# Designing a minibinder against an actinomycete ABC transporter

The target is an ABC transporter from Actinomycetes, or possibly one domain of it.

Target sequence: MPVSSDLQPASVFELVDVSHSFQPNQPLFRPLNLEFAAGRVYGLLGPSGSGKSTLLGIIAGQVRPARGRVVGCENLSVGWVFQNPSGAAGRSALDHVTLPMLARGQRRSASNAEGLRLLARFGLLKQARTEFRHLSGGEAQRLLLARAVAYAPDVLLVDEPTAQLDLRSAQRVNDILSEVSSGGSVVIVATHDPHTADRCDEQIRLRLP

Starting binder: MEFSEEEEKEINRLAVEFALEDKNVTYKEYMRVKNNKDADEEEVDTARAEFMYAKKDYEQLLEKYG

Co-folded model of the target and the binder:
Amino acid sequence: MPVSSDLQPASVFELVDVSHSFQPNQPLFRPLNLEFAAGRVYGLLGPSGSGKSTLLGIIAGQVRPARGRVVGCENLSVGWVFQNPSGAAGRSALDHVTLPMLARGQRRSASNAEGLRLLARFGLLKQARTEFRHLSGGEAQRLLLARAVAYAPDVLLVDEPTAQLDLRSAQRVNDILSEVSSGGSVVIVATHDPHTADRCDEQIRLRLP
Amino acid sequence: MEFSEEEEKEINRLAVEFALEDKNVTYKEYMRVKNNKDADEEEVDTARAEFMYAKKDYEQLLEKYG
């Protein structure tokens, strides 16, 4: 009988024997048994085509796994920032972050005040009135992360957030991911960028079968 | 997350600015609807309420941060 004196952070959700395949007998990765704790950044690593985006989709409940199950996510909110995300070209930066707040019933003034504070956290306060189409690539990426945070998700899934960014912009995004996890979210980042991977609290490598 | 004193002032200044803009936009809409001979009383009442809420929000923010 195992005697556990674990002082491990409590798991928020877990993967039990999860795998997937698009063709019979050709799984994308070996079955996964993983636990995810709040307040941590998990790097999901592997080469292109290894199933990183598929696994994010399984966690988000958008893809039914071929095998296994996700346990503990049914009462959790999940935000997902896709690879190469886009915003509403004619909407201001502030509008992007206030939309989730308005959608949950907050009045405009409260949403603007909270949204301005969120933009400031992401280094975007000066861009509050700037339309999305006029943002730099790094500003746009930070804004769409801020929008995902504005939904206040329990789990934040981010797909290749630094793939098309210069080093300075990528470092800013990595700093932001650390700050988001400090707020108590589980953050899972699919990446092949070693600088991003090194900033994660834990690394999960998808292995071919 | 802590902001510097300067950042806090700028955030609050912008919040007041946006509240003033919202008050002005809702006032213009209220006047437009009120003066539209084809608008019914429900449309006028709704526009008035939106303006009054925006005005109250602006006054509260101005009192606190102005």
């Amino acid at each position: 009988m195992p005697v556990s004196s674990d002082l491990q952070p409590a798991s928020v959700f877990e993967l039990v024997d999860v795998s997937h395949s698009f063709q019979p007998n050709q799984p994308l990765f070996r079955p996964l048994n993983l636990e995810f704790a709040a307040g941590r950044v998990y790097g999901l690593l592997g080469p292109s085509g290894s199933g990183k985006s598929t696994l994010l989709g399984i966690i988000a409940g958008q893809v039914r796994p071929a095998r296994g199950r996700v346990v503990g996510c049914e009462n959790l909110s999940v935000g997902w920032v896709f690879q190469n995300p886009s915003g509403a070209a004619g909407r201001s930066a502030l509008d992007h972050v206030t939309l989730p707040m308005l959608a949950r019933g907050q009045r405009r003034s409260a949403s603007n005040a909270e949204g301005l504070r969120l933009l400031a956290r992401f280094g975007l306060l000066k861009q509050a009135r700037t339309e999305f189409r006029h943002l730099s690539g790094g500003e746009a990426q930070r804004l769409l992360l801020a929008r995902a945070v504005a939904y206040a998700p329990d789990v934040l899934l981010v797909d290749e957030p630094t793939a098309q960014l210069d080093l300075r912009s990528a470092q800013r995004v990595n700093d932001i991911l650390s700050e988001v996890s400090s707020g108590g979210s589980v953050v899972i980042v699919a990446t092949h960028d070693p600088h991003t991977a090194d900033r994660c609290d834990e690394q999960i490598r998808l292995r071919l079968p | 997350m802590e902001f510097s004193e300067e950042e806090e002032k700028e955030i609050n200044r912008l919040a007041v600015e946006f509240a003033l803009e919202d008050k002005n936009v809702t006032y213009k809409e209220y006047m437009r609807v009120k003066n539209n001979k084809d608008a019914d009383e429900e449309e006028v009442d709704t526009a008035r309420a939106e303006f009054m809420y925006a005005k109250k929000d602006y006054e509260q923010l101005l009192e606190k941060y102005g």

Every structure and every effect on binding described here comes from computation, not from an experiment.

## The binder's helical face

The first step makes two mutations in the binder's first helix, Leu14Tyr and Ala15Leu. In the starting design, Leu14 rests against target Leu116 and Leu125, while Ala15 sits on target Ala113. The variant is predicted to bind far less tightly than the starting design, which remains the current lead. It cannot be placed reliably on the target, so its contacts are unknown. Both mutations add bulk where the surfaces already meet, making crowding a plausible cause, but neither can be blamed alone.

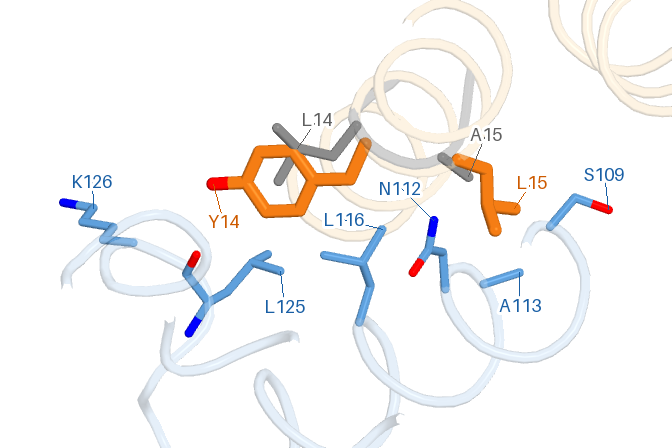
Leu14Tyr and Ala15Leu are superimposed on the starting pose, with old side chains in gray, new ones in orange, and target Ser109, Asn112, Ala113, Leu116, Leu125 and Lys126 in blue. Here and below, any dashes link polar atoms that lie close in one sampled model; some don't hold up in repeat predictions, and the text doesn't count them.

Farther along that helix, the next step combines Glu21Met and Asp22Asn. Binder Glu21 forms a salt bridge with target Arg129, and binder Asp22 lies against target Arg108. With both mutations in place, the binder is expected to underperform the current lead. It adopts another pose, in which Met21 meets target Gly87 and Ala88 and Asn22 grazes target Phe82 and Ser86. Removing two negative charges probably makes this stretch a poorer match for the target's arginines, though the two effects cannot be separated.

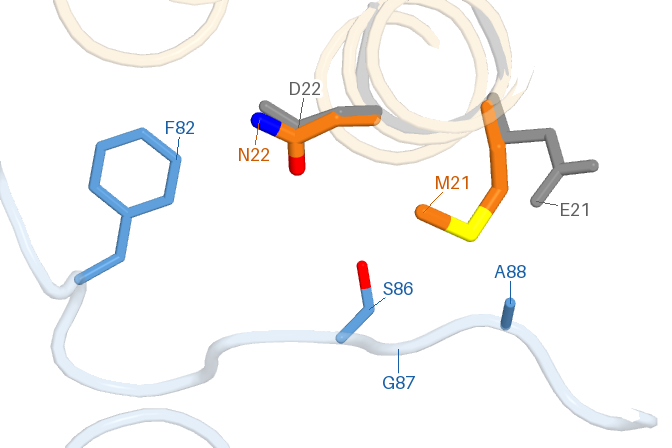
Glu21Met and Asp22Asn appear with target Phe82, Ser86, Gly87 and Ala88, with the earlier binder overlaid on the variant's pose.

On the binder's second helix, Leu61Gln replaces a leucine that only brushes target Ser109. The prediction for binding is a loss. The binder docks differently, and Gln61 finds no lasting partner on the target. A nonpolar side chain may be useful here even with little direct contact, perhaps because it supports the packing between the binder's helices.

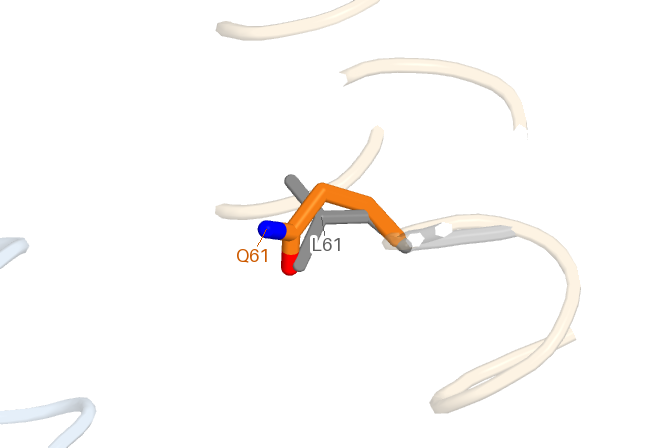
Leu61Gln is shown with the earlier binder overlaid on the variant's pose and no target residue near enough to draw.

## The binder's N-terminal end

Glu10Pro changes a first-helix residue that leans on target Leu125. Adding this mutation is expected to make binding weaker. Pro10 still reaches the same leucine, but the binder shifts. Proline lacks the backbone amide hydrogen that a helix uses for hydrogen bonding, so it may distort the helix that carries most of the interface.

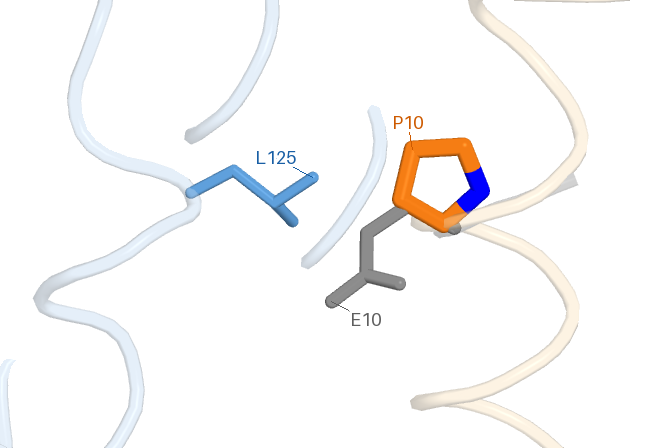
Glu10Pro is shown beside target Leu125.

The next step, Glu8Thr, replaces the binder glutamate that forms a salt bridge with target Arg117. The change seems to hurt predicted binding badly. No dependable pose emerges for the variant. Threonine is short and neutral, so it cannot reproduce the charge pair, and its branching near the backbone is also less favorable in a helix. Either property could contribute.

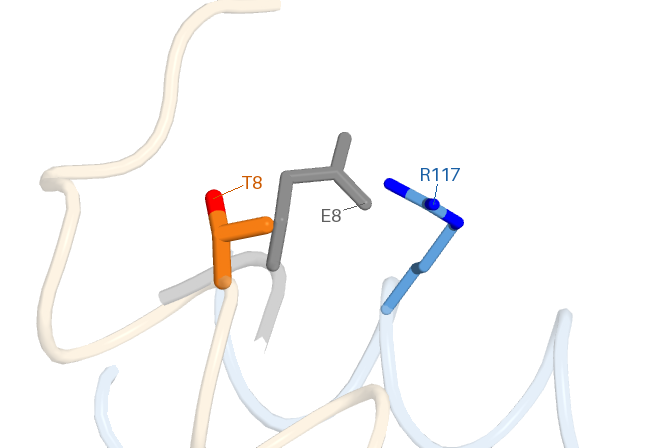
Glu8Thr is shown with target Arg117.

In the binder's opening loop, Phe3Trp enlarges a ring that lies against target Arg117, Ala120 and Arg121. The resulting complex is modelled as less tight than that of the current lead. Trp3 touches the same residues, so the contacts do not explain the loss. The larger ring may simply fit this surface less well.

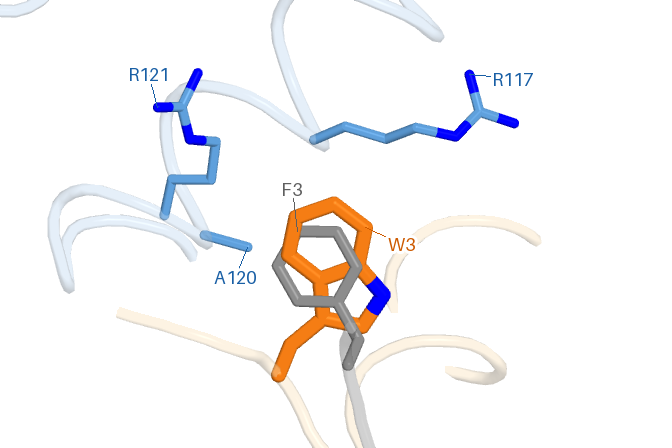
Phe3Trp is shown against target Arg117, Ala120 and Arg121.

## Charges along the two helices

Asp57Ser alters a second-helix residue that forms a salt bridge with target Arg107 and both touches and hydrogen-bonds to target Ser109. With serine in place, the binder is predicted to fall short of the current lead. It settles into a different pose, where Ser57 has no consistent contact with the target. Serine can form hydrogen bonds, but it probably lacks the charge and reach needed to hold this helix beside the arginine.

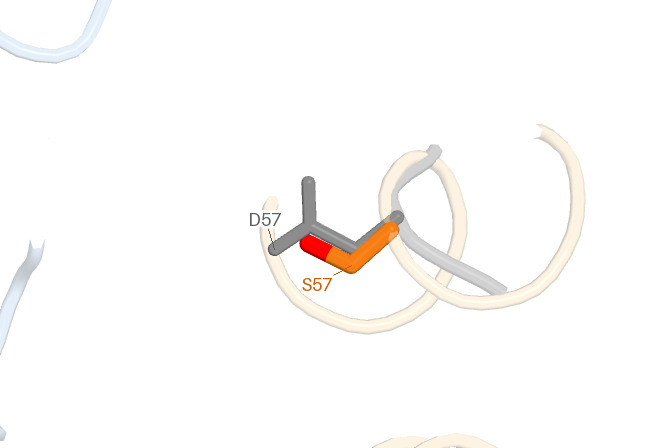
Asp57Ser is shown with the earlier binder superimposed on the variant's pose and no target residue within drawing range.

Lys28Arg exchanges one positive side chain for another at a first-helix position that does not engage the target. The computed verdict on binding is essentially no change, and the current lead is kept. Arg28 also stays clear of the target, so a mutation that preserves charge probably has little to act on.

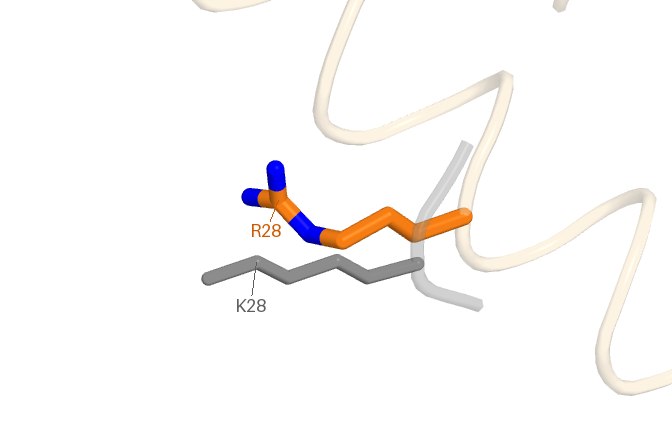
Lys28Arg is shown with no target residue close enough to include.

The following step pairs Met1His with Glu21Asp. Binder Met1 makes only glancing contact with target Glu179, whereas binder Glu21 has its salt bridge to target Arg129. Adding the pair should make predicted binding much weaker. The variant's position on the target is too uncertain to read contacts from. Aspartate keeps the charge but is one carbon shorter, and may fail to reach the arginine. That remains an inference, because the histidine arrives at the same time.

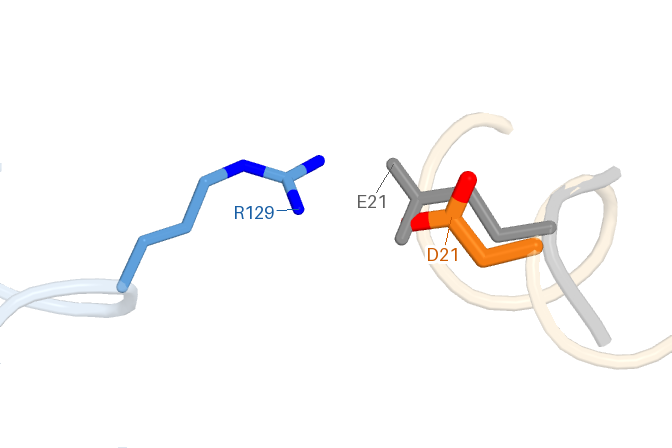
Glu21Asp is shown with target Arg129, with the variant superimposed on the earlier design's pose.

Val25Glu places an acid on the first helix, where the valine has no persistent contact with the target. This variant is predicted to bind more tightly than the current lead, and takes its place. Glu25 has no persistent contact either, but binder Tyr53 now rests against target Arg107. No direct interaction of the new side chain explains the gain. Extra negative charge may suit this arginine-rich surface from a distance, or the mutation may subtly adjust how the helices sit.

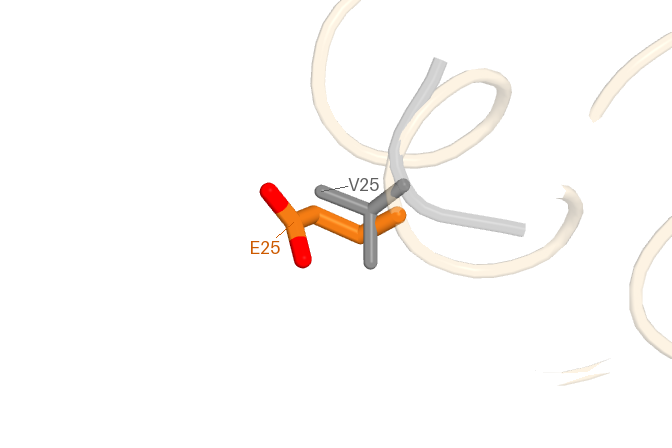
Val25Glu is shown with no target residue near enough to draw.

With Glu25 carried forward, Asp57Gln revisits the binder aspartate that engages target Arg107 and Ser109. With glutamine there, the binder is expected to underperform the current lead by a wide margin. The pose changes, and Gln57 keeps no hold on the target. A short neutral residue and a longer one have now both fared worse than aspartate, suggesting that the negative charge matters and polarity alone is not enough.

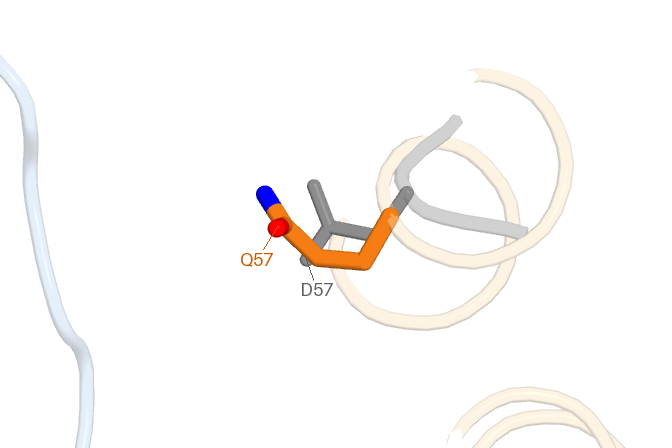
Asp57Gln appears with the earlier binder overlaid on the variant's pose and no target residue in range.

Glu8Gln replaces the binder's salt-bridge partner for target Arg117 with a neutral residue of nearly the same shape. The binding prediction is a large loss. The binder sits differently, and Gln8 makes no stable contact with the target. This is more informative than the threonine mutation, because glutamine keeps the length and is comfortable in a helix. The missing charge, common to both variants, is the likeliest explanation.

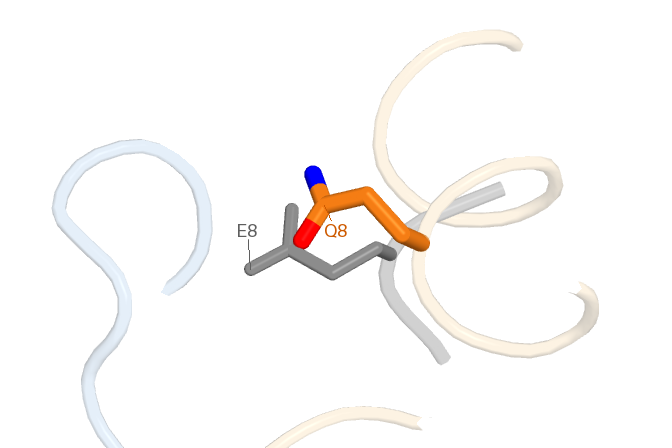
Glu8Gln is shown with the earlier binder aligned to the variant's pose and no target residue close enough to appear.

## The surface around target Ser109 and the binder's periphery

The next step joins Ala15Thr on the first helix with Tyr53His on the second. Binder Ala15 contacts target Ala113, and binder Tyr53 contacts target Arg107. Together the changes seem to help predicted binding, and both enter the current lead. Thr15 stays against the alanine, His53 only skims the arginine, and a hydrogen bond from binder Asn12 to target Arg117 disappears. These contacts do not account for the gain, and neither mutation can take sole credit. Threonine might fill the space beside target Ala113 without leucine's bulk, but both were tried only alongside another mutation.

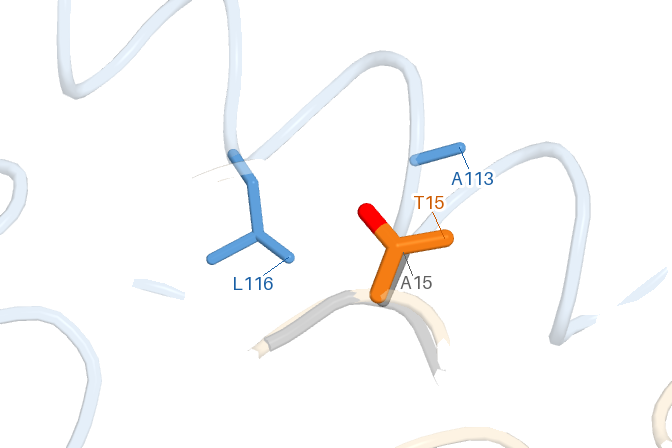
Ala15Thr is shown with target Ala113 and Leu116.

Lys28Arg is now tried on this updated binder, where Lys28 still has no regular partner on the target. The complex is predicted to be about as tight as that of the current lead, so lysine stays. Arg28 again forms no lasting contact. The same result in two backgrounds suggests that the choice between these basic residues matters little here.

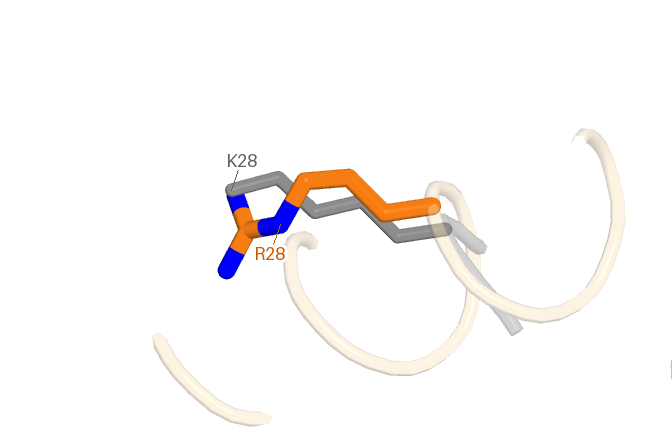
Lys28Arg is shown in the updated binder, with no target residue within drawing range.

Met1Gln and Lys37Gly change two binder loop residues, neither of which is in sustained contact with the target. With both in place, the binder is computed to fall far behind the current lead. Neither new residue engages the target, so the contacts offer no explanation. Glycine could loosen the turn between the helices, although its effect cannot be separated from that of Gln1.

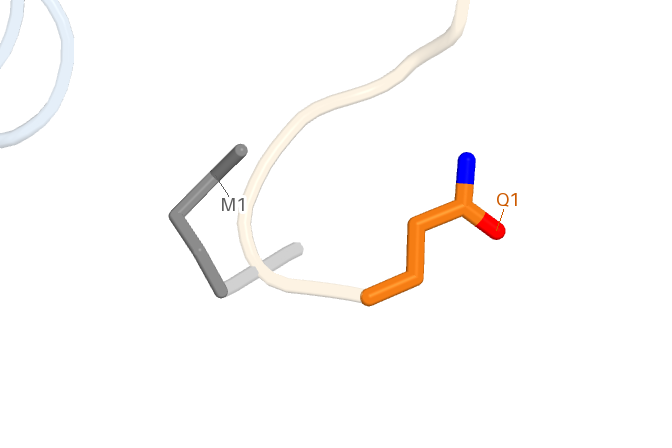
Met1Gln is shown with the earlier binder overlaid on the variant's pose and no target residue nearby to draw.

Leu61Tyr returns to the second-helix leucine that lightly touches target Ser109. Adding tyrosine is expected to make binding tighter, and this variant becomes the current lead. Tyr61 lies against both Ser109 and Ala113 of the target. Meanwhile, target Ser109 trades its hydrogen bond with binder Asp57 for one with binder Asp22. The aromatic ring probably spans a gap that leucine leaves open, offering a broad packing surface that the flexible, polar glutamine tried earlier lacks.

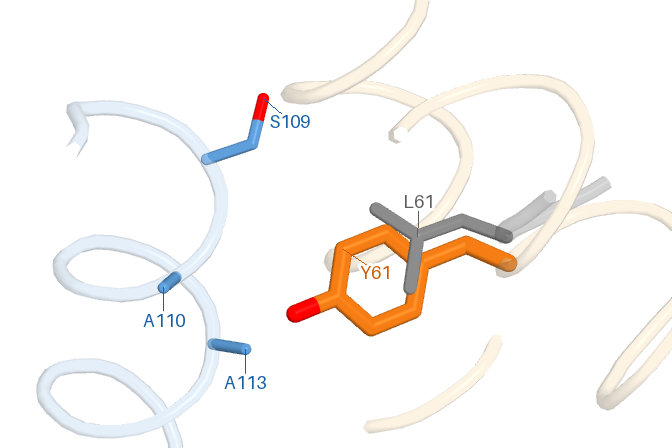
Leu61Tyr is shown with target Ser109, Ala110 and Ala113.

On the first helix, Ala19His enlarges a residue that just reaches target Ser109. The change appears to hurt predicted binding severely, and the current lead stands. His19 presses against that serine and hydrogen-bonds to its backbone. However, binder Asp22 moves its hydrogen bond from target Ser109 to target Asn112, and binder His53 loses its packing against target Arg107. The ring may be too large for this space, unsettling its neighbors at a cost that its own contacts do not repay.

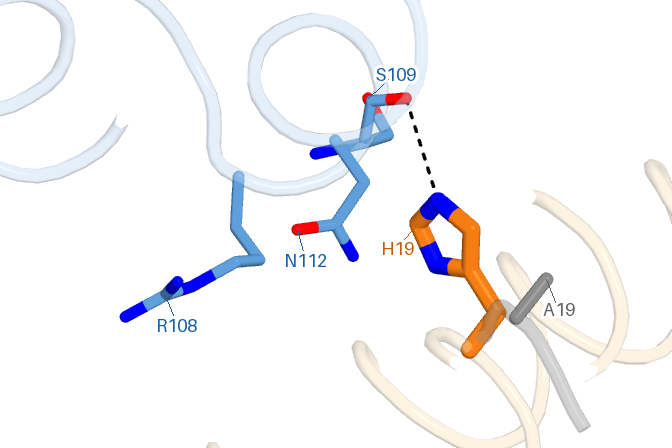
Ala19His is shown with target Arg108, Ser109 and Asn112.

## The whole interface

The best design overall carries Ala15Thr, Val25Glu, Tyr53His and Leu61Tyr. It is predicted to bind far better than the starting binder, and its interface is modelled with confidence. In that model, the hydrogen bond from binder Asn12 to target Arg117 is present again.

Final binder: MEFSEEEEKEINRLTVEFALEDKNETYKEYMRVKNNKDADEEEVDTARAEFMHAKKDYEQYLEKYG

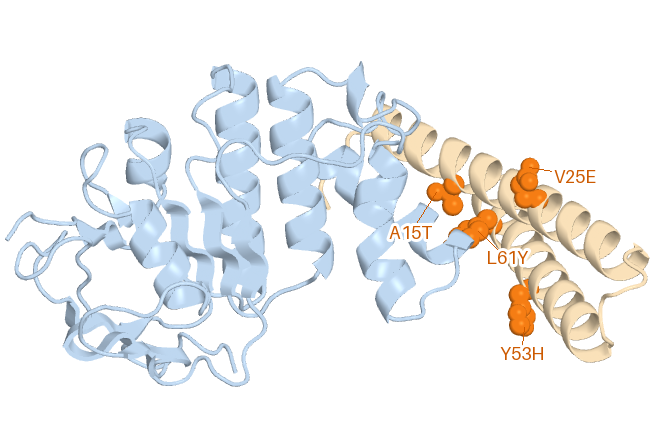
The final complex shows the target in pale blue and the binder in pale orange, with side chains that differ from the start as orange spheres.

The predictions favor a binder that meets this target's arginines with acidic side chains. Binder Glu8 pairs with target Arg117, binder Asp57 with target Arg107, and binder Glu17 and Glu21 with target Arg129. The evidence is strongest at positions 8 and 57, where every neutral replacement tried weakens predicted binding. Glutamate is also favored at position 25, despite having no direct partner.

Between these charge pairs, the predictions favor closely fitted packing. Binder Ile11, Leu14 and Phe18 cover a nonpolar patch that includes target Leu94, Leu116, Ala120 and Leu125, although none of them is tested alone. Phenylalanine is preferred to tryptophan at binder position 3. Near target Ser109 and Ala113, the favored binder has an aromatic Tyr61, a small Ala19 and a hydrogen-bonding Asp22, while Thr15 and His53 are supported only as a pair.

The predictions argue against neutralizing the salt-bridging acids, putting proline into the contact helix, or adding bulk at position 19 or at positions 14 and 15 together. They also counsel care with the binder's loops, where mutations can be costly without touching the target.